The target is a thiol:disulfide interchange protein.

Target sequence: MMISKIIAAALTLMATATLSHASPETDALAQKLMKSMPGLTIDSLSPSAIPGLYEVVSGGDVAYVTLDGVHMIQGTMFNVPARKNLSERTLSTQRAKALQDLDPASLIVYKASGAEKQVITVFTDPSCPYCHRLHDEIPKLNELGVTVRYALYARSGEGTLTSRQLSEVLCAADKKTALMRFFANPSLNSSGADCDQAQGLERIARAANQVGLKGTPHIVTNTGYASSGYMPAPELLRAIQQGS

Starting minibinder sequence: MSDIYERVLRAKVGEPVIFRDEERDILVTLKKSPSRADGGSEVLALKVTARNIDSDSPNLEVSRELSASEITPMVISMTIMELMDELLELRAKQ

Predicted complex (target, then binder):
């Protein structure tokens, strides 16, 4: 009789927890660090490749701390024989995760003209001349199979002319035309606007911190590769292919 | 809740974000200001100032300005701690 077929299927899985699940030790360490270091936020805290050191991710930064929370080292942990930047691998994971928090309704999408080979998110500011120059490359990027998602970001911060311009763009019926007016004249006045899409600007600003934005344009791939500054479309494509 | 970075993110230019350490009698103020990037474009800078809370004490203060790329939770936290320590050292020399 064929009962033996059923027994072999009993394995189950419990969902395997990732290393990002908290433990009592890392929960206690995180609480101690946040109490001792005013303003610190902790996105993750996990064992590092060196026994006794724990890897702290805070925004776009990484540091290493002892379990007792007394000593912190800022720097890069590199595996020398493997030639691997372990700190950068952790930050790439953080950047890819941060893109998942963006509201798609608050992004402006320039789709690839043919088969889509890559998707990049570009944090861009219309007052930034390099952002305007990268914008001129969008048609070429689209021809090369790259879809570009703009995440509008005000380098001057909230409550500024640029911040008001960005909300006006996101609330416009034709967001691309509205954005281009501010690229053409970054000093153009704006009273701002309020709509559901403009509420995503706060999430974009948070993601900008988590992707380590240091200036605009800031480019992040879905795998978490990041590049800052302007480069021509063929060079950018090579960089994101090599960094993926 | 370690909200200082979140409050800095949301604050308007010129609007102070305040952290008080009552035990050490220190007031820390964080204020966004415009600054210039390469090419002359306006960007964000952050001035962090630590000073005495008690108005009867000497007006001691120490400050530091963070460039746009330094405005992160970890750098803000370390800057606050360094300025408070520097202020306490100045008090000890009075």
């Amino acid at each position: 009789m064929m009962i033996s077929k059923i027994i072999a299927a009993a394995l189950t899985l419990m969902a395997t927890a990732t290393l990002s699940h908290a433990s009592p030790e890392t929960d206690a360490l995180a609480q101690k660090l946040m109490k001792s270091m005013p303003g610190l936020t902790i996105d993750s805290l996990s064992p590092s490749a060196i026994p006794g050191l724990y890897e702290v991710v805070s925004g776009g930064d990484v540091a290493y701390v002892t379990l007792d929370g007394v000593h912190m080292i800022q720097g890069t942990m590199f595996n020398v024989p493997a030639r691997k930047n372990l700190s950068e691998r952790t930050l790439s994971t953080q950047r890819a995760k941060a893109l998942q928090d963006l509201d798609p309704a608050s992004l402006i999408v320039y789709k690839a003209s043919g088969a889509e080979k890559q998707v990049i998110t570009v944090f861009t500011d219309p007052s930034c001349p390099y952002c305007h120059r990268l914008h001129d490359e969008i048609p070429k990027l689209n021809e090369l199979g790259v879809t570009v998602r703009y995440a509008l970001y005000a380098r001057s911060g909230e409550g500024t002319l640029t911040s008001r311009q960005l909300s006006e763009v996101l609330c416009a019926a034709d967001k691309k035309t509205a954005l281009m007016r501010f690229f053409a004249n970054p000093s153009l006045n704006s009273s701002g606007a309020d709509c559901d899409q403009a509420q995503g600007l706060e999430r974009i600003a948070r993601a900008a911190n988590q992707v380590g934005l240091k200036g605009t344009p800031h480019i992040v791939t879905n795998t978490g590769y990041a590049s800052s500054g302007y480069m021509p479309a063929p060079e950018l494509l090579r960089a994101i292919q090599q960094g993926s | 809740m370690s909200d200082i970075y979140e409050r800095v993110l949301r604050a308007k230019v010129g609007e102070p974000v305040i952290f008080r350490d009552e035990e050490r009698d220190i007031l820390v103020t964080l204020k966004k200001s415009p600054s210039r990037a390469d090419g002359g474009s306006e960007v964000l800078a952050l001035k962090v100032t630590a000073r005495n809370i008690d108005s009867d004490s000497p007006n001691l203060e120490v400050s530091r300005e963070l460039s746009a790329s330094e405005i992160t939770p970890m750098v803000i936290s370390m800057t606050i701690m360094e300025l408070m320590d520097e202020l306490l050292e100045l008090r000890a020399k009075q």

Every structure and binding outcome here comes from prediction, not measurement.

We begin with S to T at binder position 41 and M to K at position 78. With these mutations introduced, predicted affinity holds about steady. T41, on a strand, reaches target S127 and R155, where serine has no stable partner. In the second helix, K78 gives up methionine's contact with target M37. A gain may be offsetting a loss, and the starting design remains the running best.

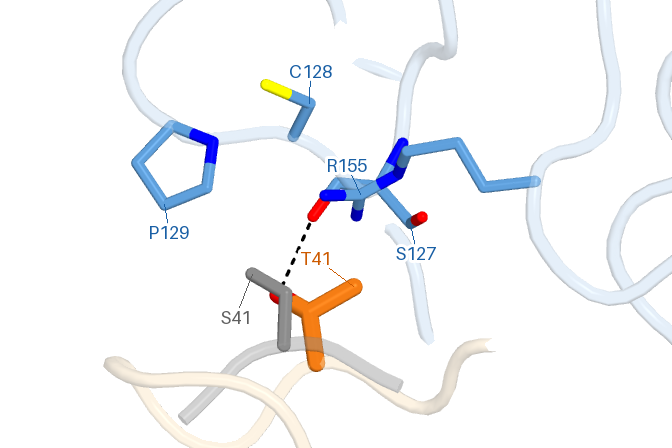
S to T at position 41, with the old side chain in gray, the new in orange, and target S127, C128, P129 and R155 in blue. The close-ups each come from a single predicted structure, whose polar contacts are dashed; the description keeps to bonds found in a majority of the models.

For the mutant with V to A at position 13 and L to K at position 44, predicted affinity falls relative to the running best. Both are loop residues. Alanine loses valine's faint contact with target S156, while lysine puts a positive charge near target R155 and K214. Lost contact or repulsion could be responsible, and neither mutation is kept.

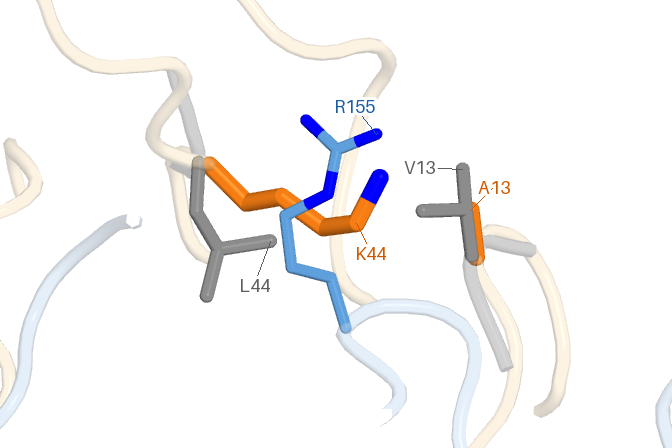
V to A at position 13 and L to K at position 44, with target R155 and the old binder overlaid on the new pose.

As a result of T to N at position 72, predicted affinity increases, and this mutant becomes the running best. In the loop before the second helix, threonine touches target D61 and hydrogen-bonds to it. Asparagine shows only the touch in this model, so the contacts do not explain the gain.

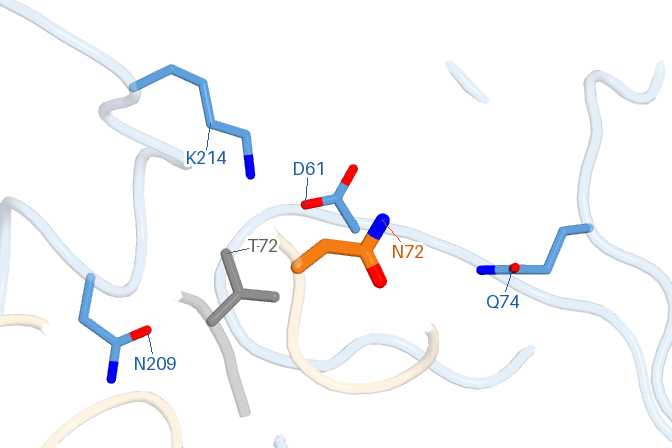
T to N at position 72, with target D61, Q74, N209 and K214.

The sequence containing I to R at position 4 and A to D at position 68 is predicted to bind far more loosely, and is dropped. I4, in the first helix, rests against target G39 and shares a backbone hydrogen bond with it, while loop residue A68 grazes target K214. The mutant cannot be placed reliably on the target, so we cannot tell which new charge does the harm.

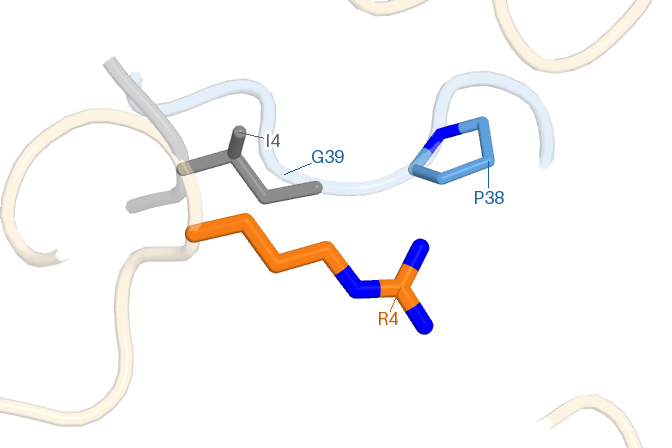
I to R at position 4, with target P38 and G39.

It seems from the prediction that the mutant with K to R at position 12 and M to F at position 74 binds more strongly than the running best. Loop position 12 touches target T160 either way. In the second helix, F74 keeps methionine's contacts with target D61, V62, A63 and M72 and adds target L40, V56, S58 and Q74. The ring plausibly fills this partly hydrophobic patch better, although neither mutation is tested alone. Both carry forward.

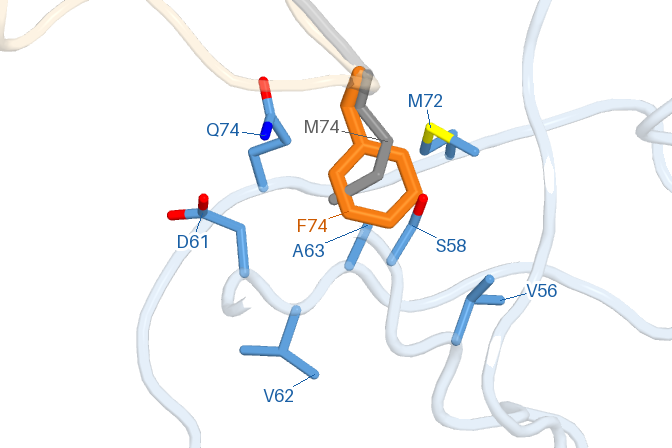
M to F at position 74, with target V56, S58, D61, V62, A63, M72 and Q74.

With R to I at position 10 and F to D at position 74 introduced, predicted affinity falls steeply. R10, in the first helix, forms salt bridges with target E158 and E202, which isoleucine cannot do. Aspartate replaces the well-surrounded ring with a negative charge that would sit near target D61. Either could be costly, but no dependable bound structure emerges, and both are discarded.

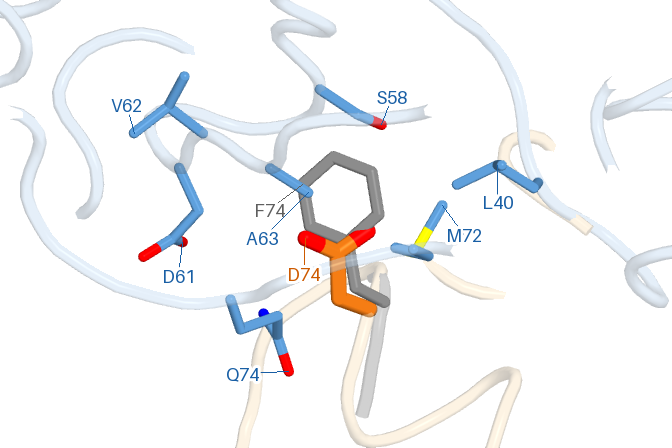
F to D at position 74, overlaid on the earlier design's pose, among target residues including L40, D61, V62 and M72.

For the mutant with E to Y at position 42, predicted affinity falls far below the running best. On its strand, E42 lies against target C128, P129, Y130 and R155, forms a salt bridge with R155, and pairs its backbone with target T216. Tyrosine touches target R155 and hydrogen-bonds to the backbone there and at S156, but loses the rest. The ring is probably too bulky to sit as glutamate does, and E42 stays.

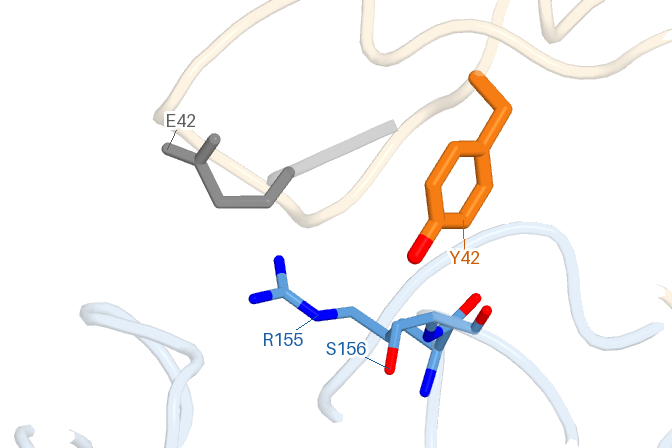
E to Y at position 42, with target R155 and S156 and the old binder overlaid on the new pose.

As a result of Y to R at position 5, predicted affinity increases. Tyrosine in the first helix simply leans on target G59 and N209. Arginine hydrogen-bonds to the side chain of target N209 and the backbone of N209 and L213, and touches G212. Its long reach and hydrogen-bond donors appear to suit these carbonyls, despite the like charge of target K214 nearby. R5 joins the running best.

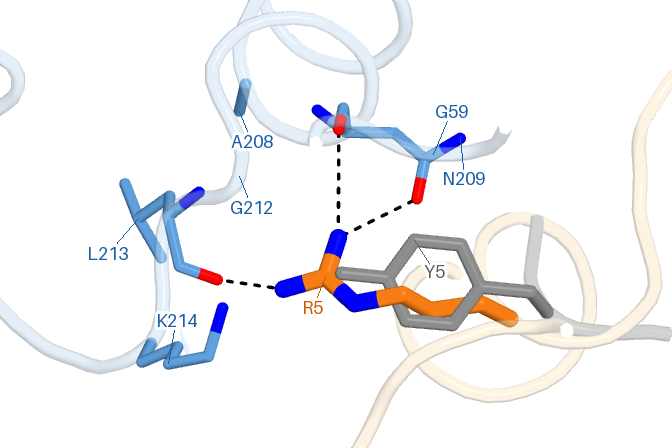
Y to R at position 5, with target G59, A208, N209, G212, L213 and K214.

The sequence containing K to G at position 32 and A to K at position 68 is predicted to bind much more loosely. Glycine loses the hydrogen bond from K32 to the backbone of target R155, position 68 no longer brushes target K214, and the binder shifts on the target. Glycine may loosen its strand, or target K214 may repel the new lysine. Neither is kept.

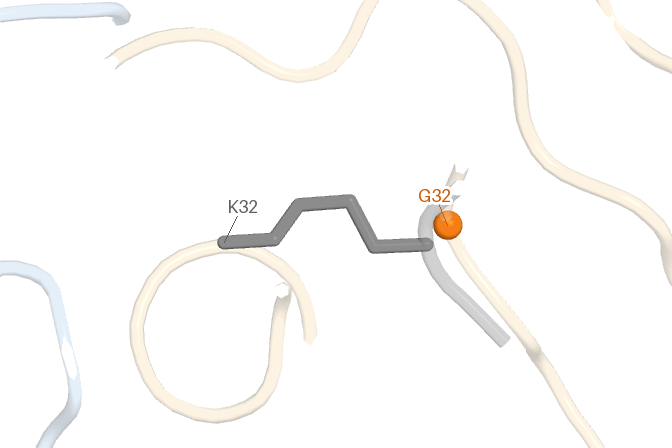
K to G at position 32, with the old binder overlaid on the new pose and no target residue near enough to draw.

It seems that the mutant with S to M at position 41 is modelled as binding about as strongly as the running best. Serine's hydrogen bond to the backbone of target G229 gives way to contacts with target G215, S228 and G229. The trade looks even, and S41 stays.

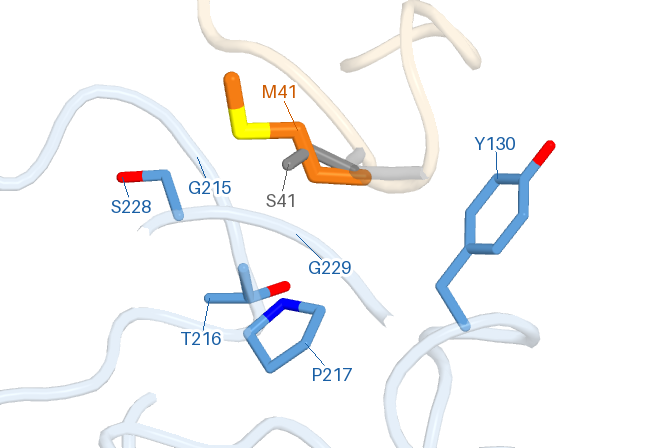
S to M at position 41, among target residues including G215, S228 and G229.

With R to F at position 10 and R to L at position 12 introduced, predicted affinity drops sharply. F10 touches target E202 but loses the salt bridges and the backbone hydrogen bond to target E158. L12 leaves target T160 and only skims Y153 and N209. Hydrogen bonds from binder D3, I4 and R5 also disappear, suggesting that the first helix is seated less well. Both arginines stay.

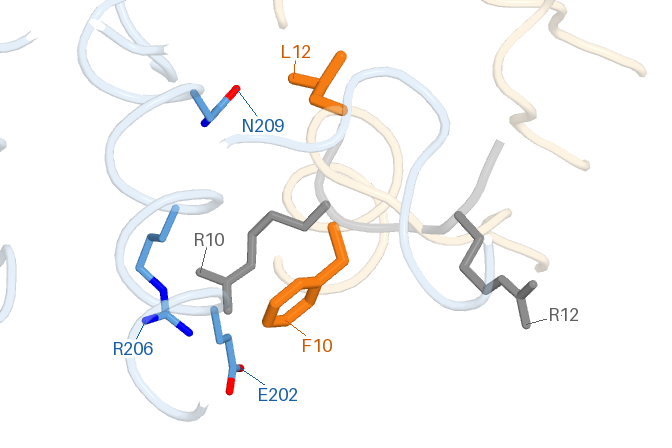
R to F at position 10 and R to L at position 12, with target E202, R206 and N209 and the old binder overlaid on the new pose.

For the mutant with E to Q at position 42, predicted affinity stays about level, so the running best is unchanged. Glutamine loses the salt bridge with target R155 yet still touches C128, P129 and R155 and keeps the backbone pairing with T216. Since the two side chains have nearly the same shape, we can infer that fit matters more than charge here.

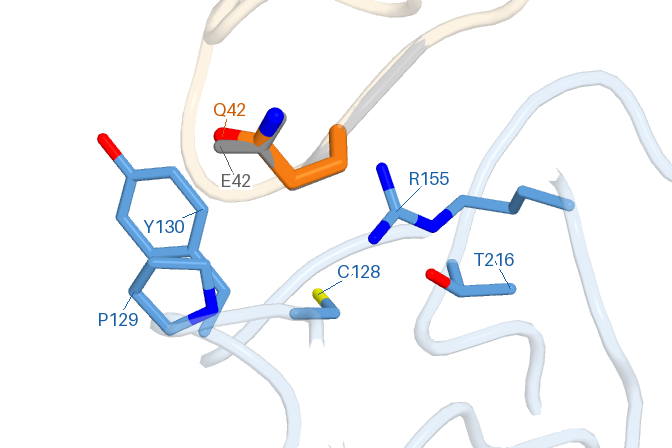
E to Q at position 42, with target C128, P129, Y130, R155 and T216.

As a result of E to F at position 42, predicted affinity decreases greatly, and the mutant is set aside. Of glutamate's target partners, phenylalanine touches only R155, and neighboring binder G40 and S41 lose their hydrogen bonds to the backbone of target Y230 and G229. As with tyrosine, a ring appears to pry this stretch away from the target.

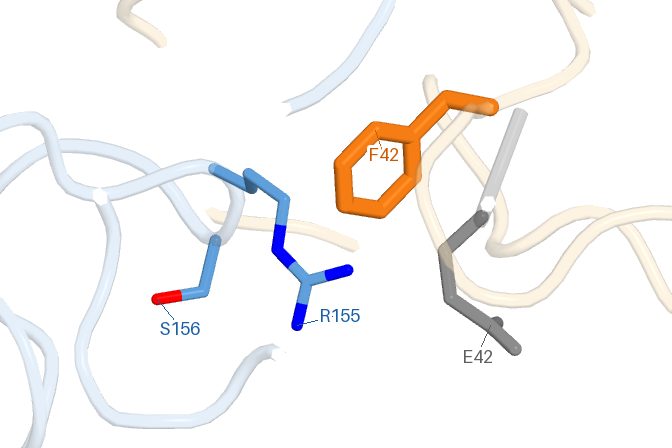
E to F at position 42, with target R155 and S156 and the old binder overlaid on the new pose.

The sequence containing L to I at position 9 and R to L at position 10 is predicted to bind far more loosely. In the first helix, I9 turns leucine's glancing contacts into firmer ones with target Y153, A205 and N209. L10 keeps the backbone hydrogen bond to target E158 but loses the salt bridges to E158 and E202. The lost charge is the likelier cause, though it is not isolated. Neither mutation carries forward.

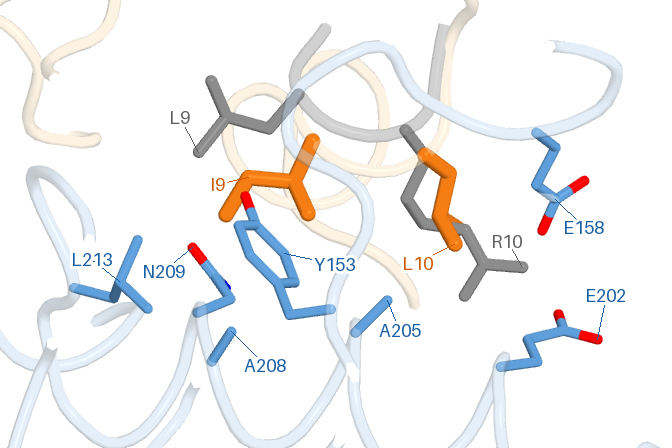
L to I at position 9 and R to L at position 10, among target residues including Y153, E158, E202, A205 and N209.

It seems from the prediction that the mutant with M to F at position 78 binds about as strongly as the running best. This second-helix methionine now only grazes target M37, and phenylalanine finds no lasting partner. There is apparently little to lose here, and M78 stays.

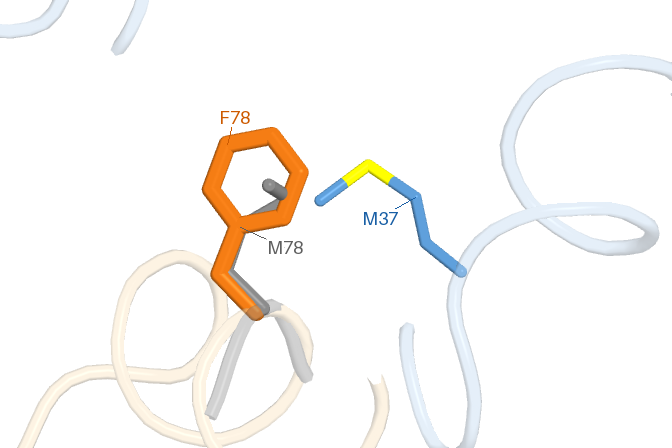
M to F at position 78, with target M37.

With E to V at position 6 introduced, predicted affinity falls. Glutamate in the first helix touches target R206 and N209, whereas valine reaches only N209. Valine removes a negative charge beside target R206 and is also less suited to a helix, and either could contribute. E6 stays.

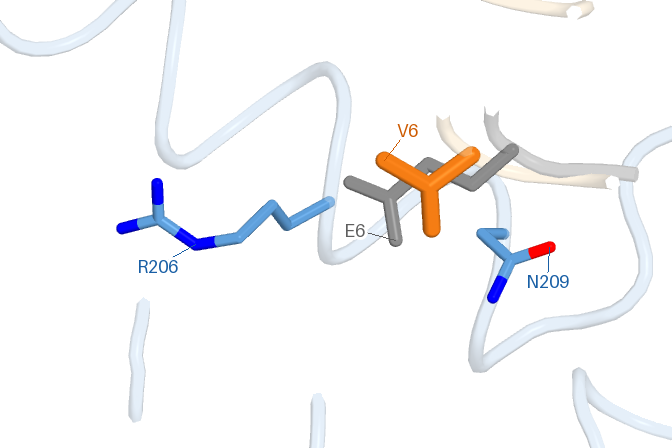
E to V at position 6, with target R206 and N209.

For the mutant with S to W at position 35 and V to H at position 75, predicted affinity stays about level with the running best. Loop residue S35 touches target R155, and tryptophan adds a hydrogen bond to its backbone and contacts with target Y153, L213 and G215. Position 75, in the second helix, skims target Q74 either way. Binder S41, E42 and L44 lose contacts, which may cancel the gains, and neither mutation is kept.

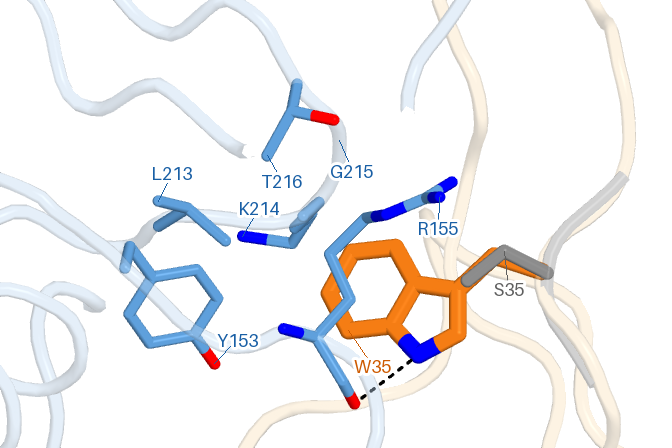
S to W at position 35, with target Y153, R155, L213, K214, G215 and T216.

The best design overall carries Y to R at position 5, K to R at position 12, T to N at position 72 and M to F at position 74. It is predicted to bind far more strongly than the start, and its interface is modelled with confidence.

Final sequence: MSDIRERVLRARVGEPVIFRDEERDILVTLKKSPSRADGGSEVLALKVTARNIDSDSPNLEVSRELSASEINPFVISMTIMELMDELLELRAKQ

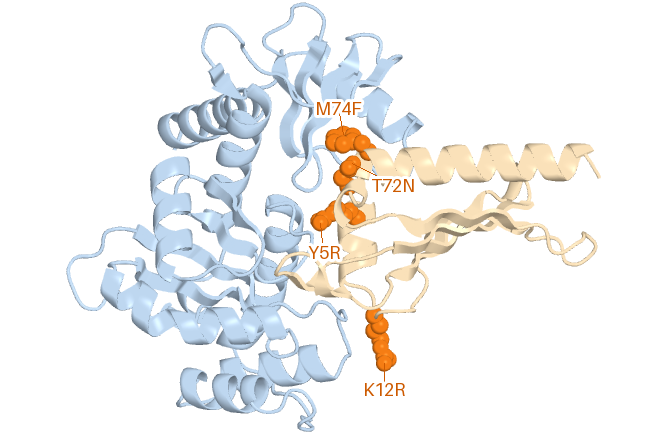
The final complex, with the target in pale blue, the binder in pale orange, and side chains that differ from the start as orange spheres.

The predictions favor long polar side chains on the binder's first helix: arginine at position 5 to hydrogen-bond with target N209 and L213, glutamate at 6 beside target R206, and arginine at 10 to pair with target E158 and E202. Every mutant lacking R10 fares far worse, though each has a second mutation. At position 42, they favor a slender glutamate or glutamine that fits against target C128, P129 and R155 and lets the backbone pair with T216. They also favor asparagine at 72 beside target D61, followed by a largely hydrophobic helix face, with F74 against target L40, V56, V62 and M72, and binder S77, I80 and M81 covering the target's M37 and P38 patch.

The predictions argue against aromatic rings at position 42 and valine at 6. On the less direct evidence of paired mutations, they also discourage hydrophobic residues at 10, glycine at 32, and the charges tried at 4, 44, 68 and 74. The larger side chains tried at 35, 41, 75 and 78 bring no predicted gain, so extra bulk or contact alone is not enough.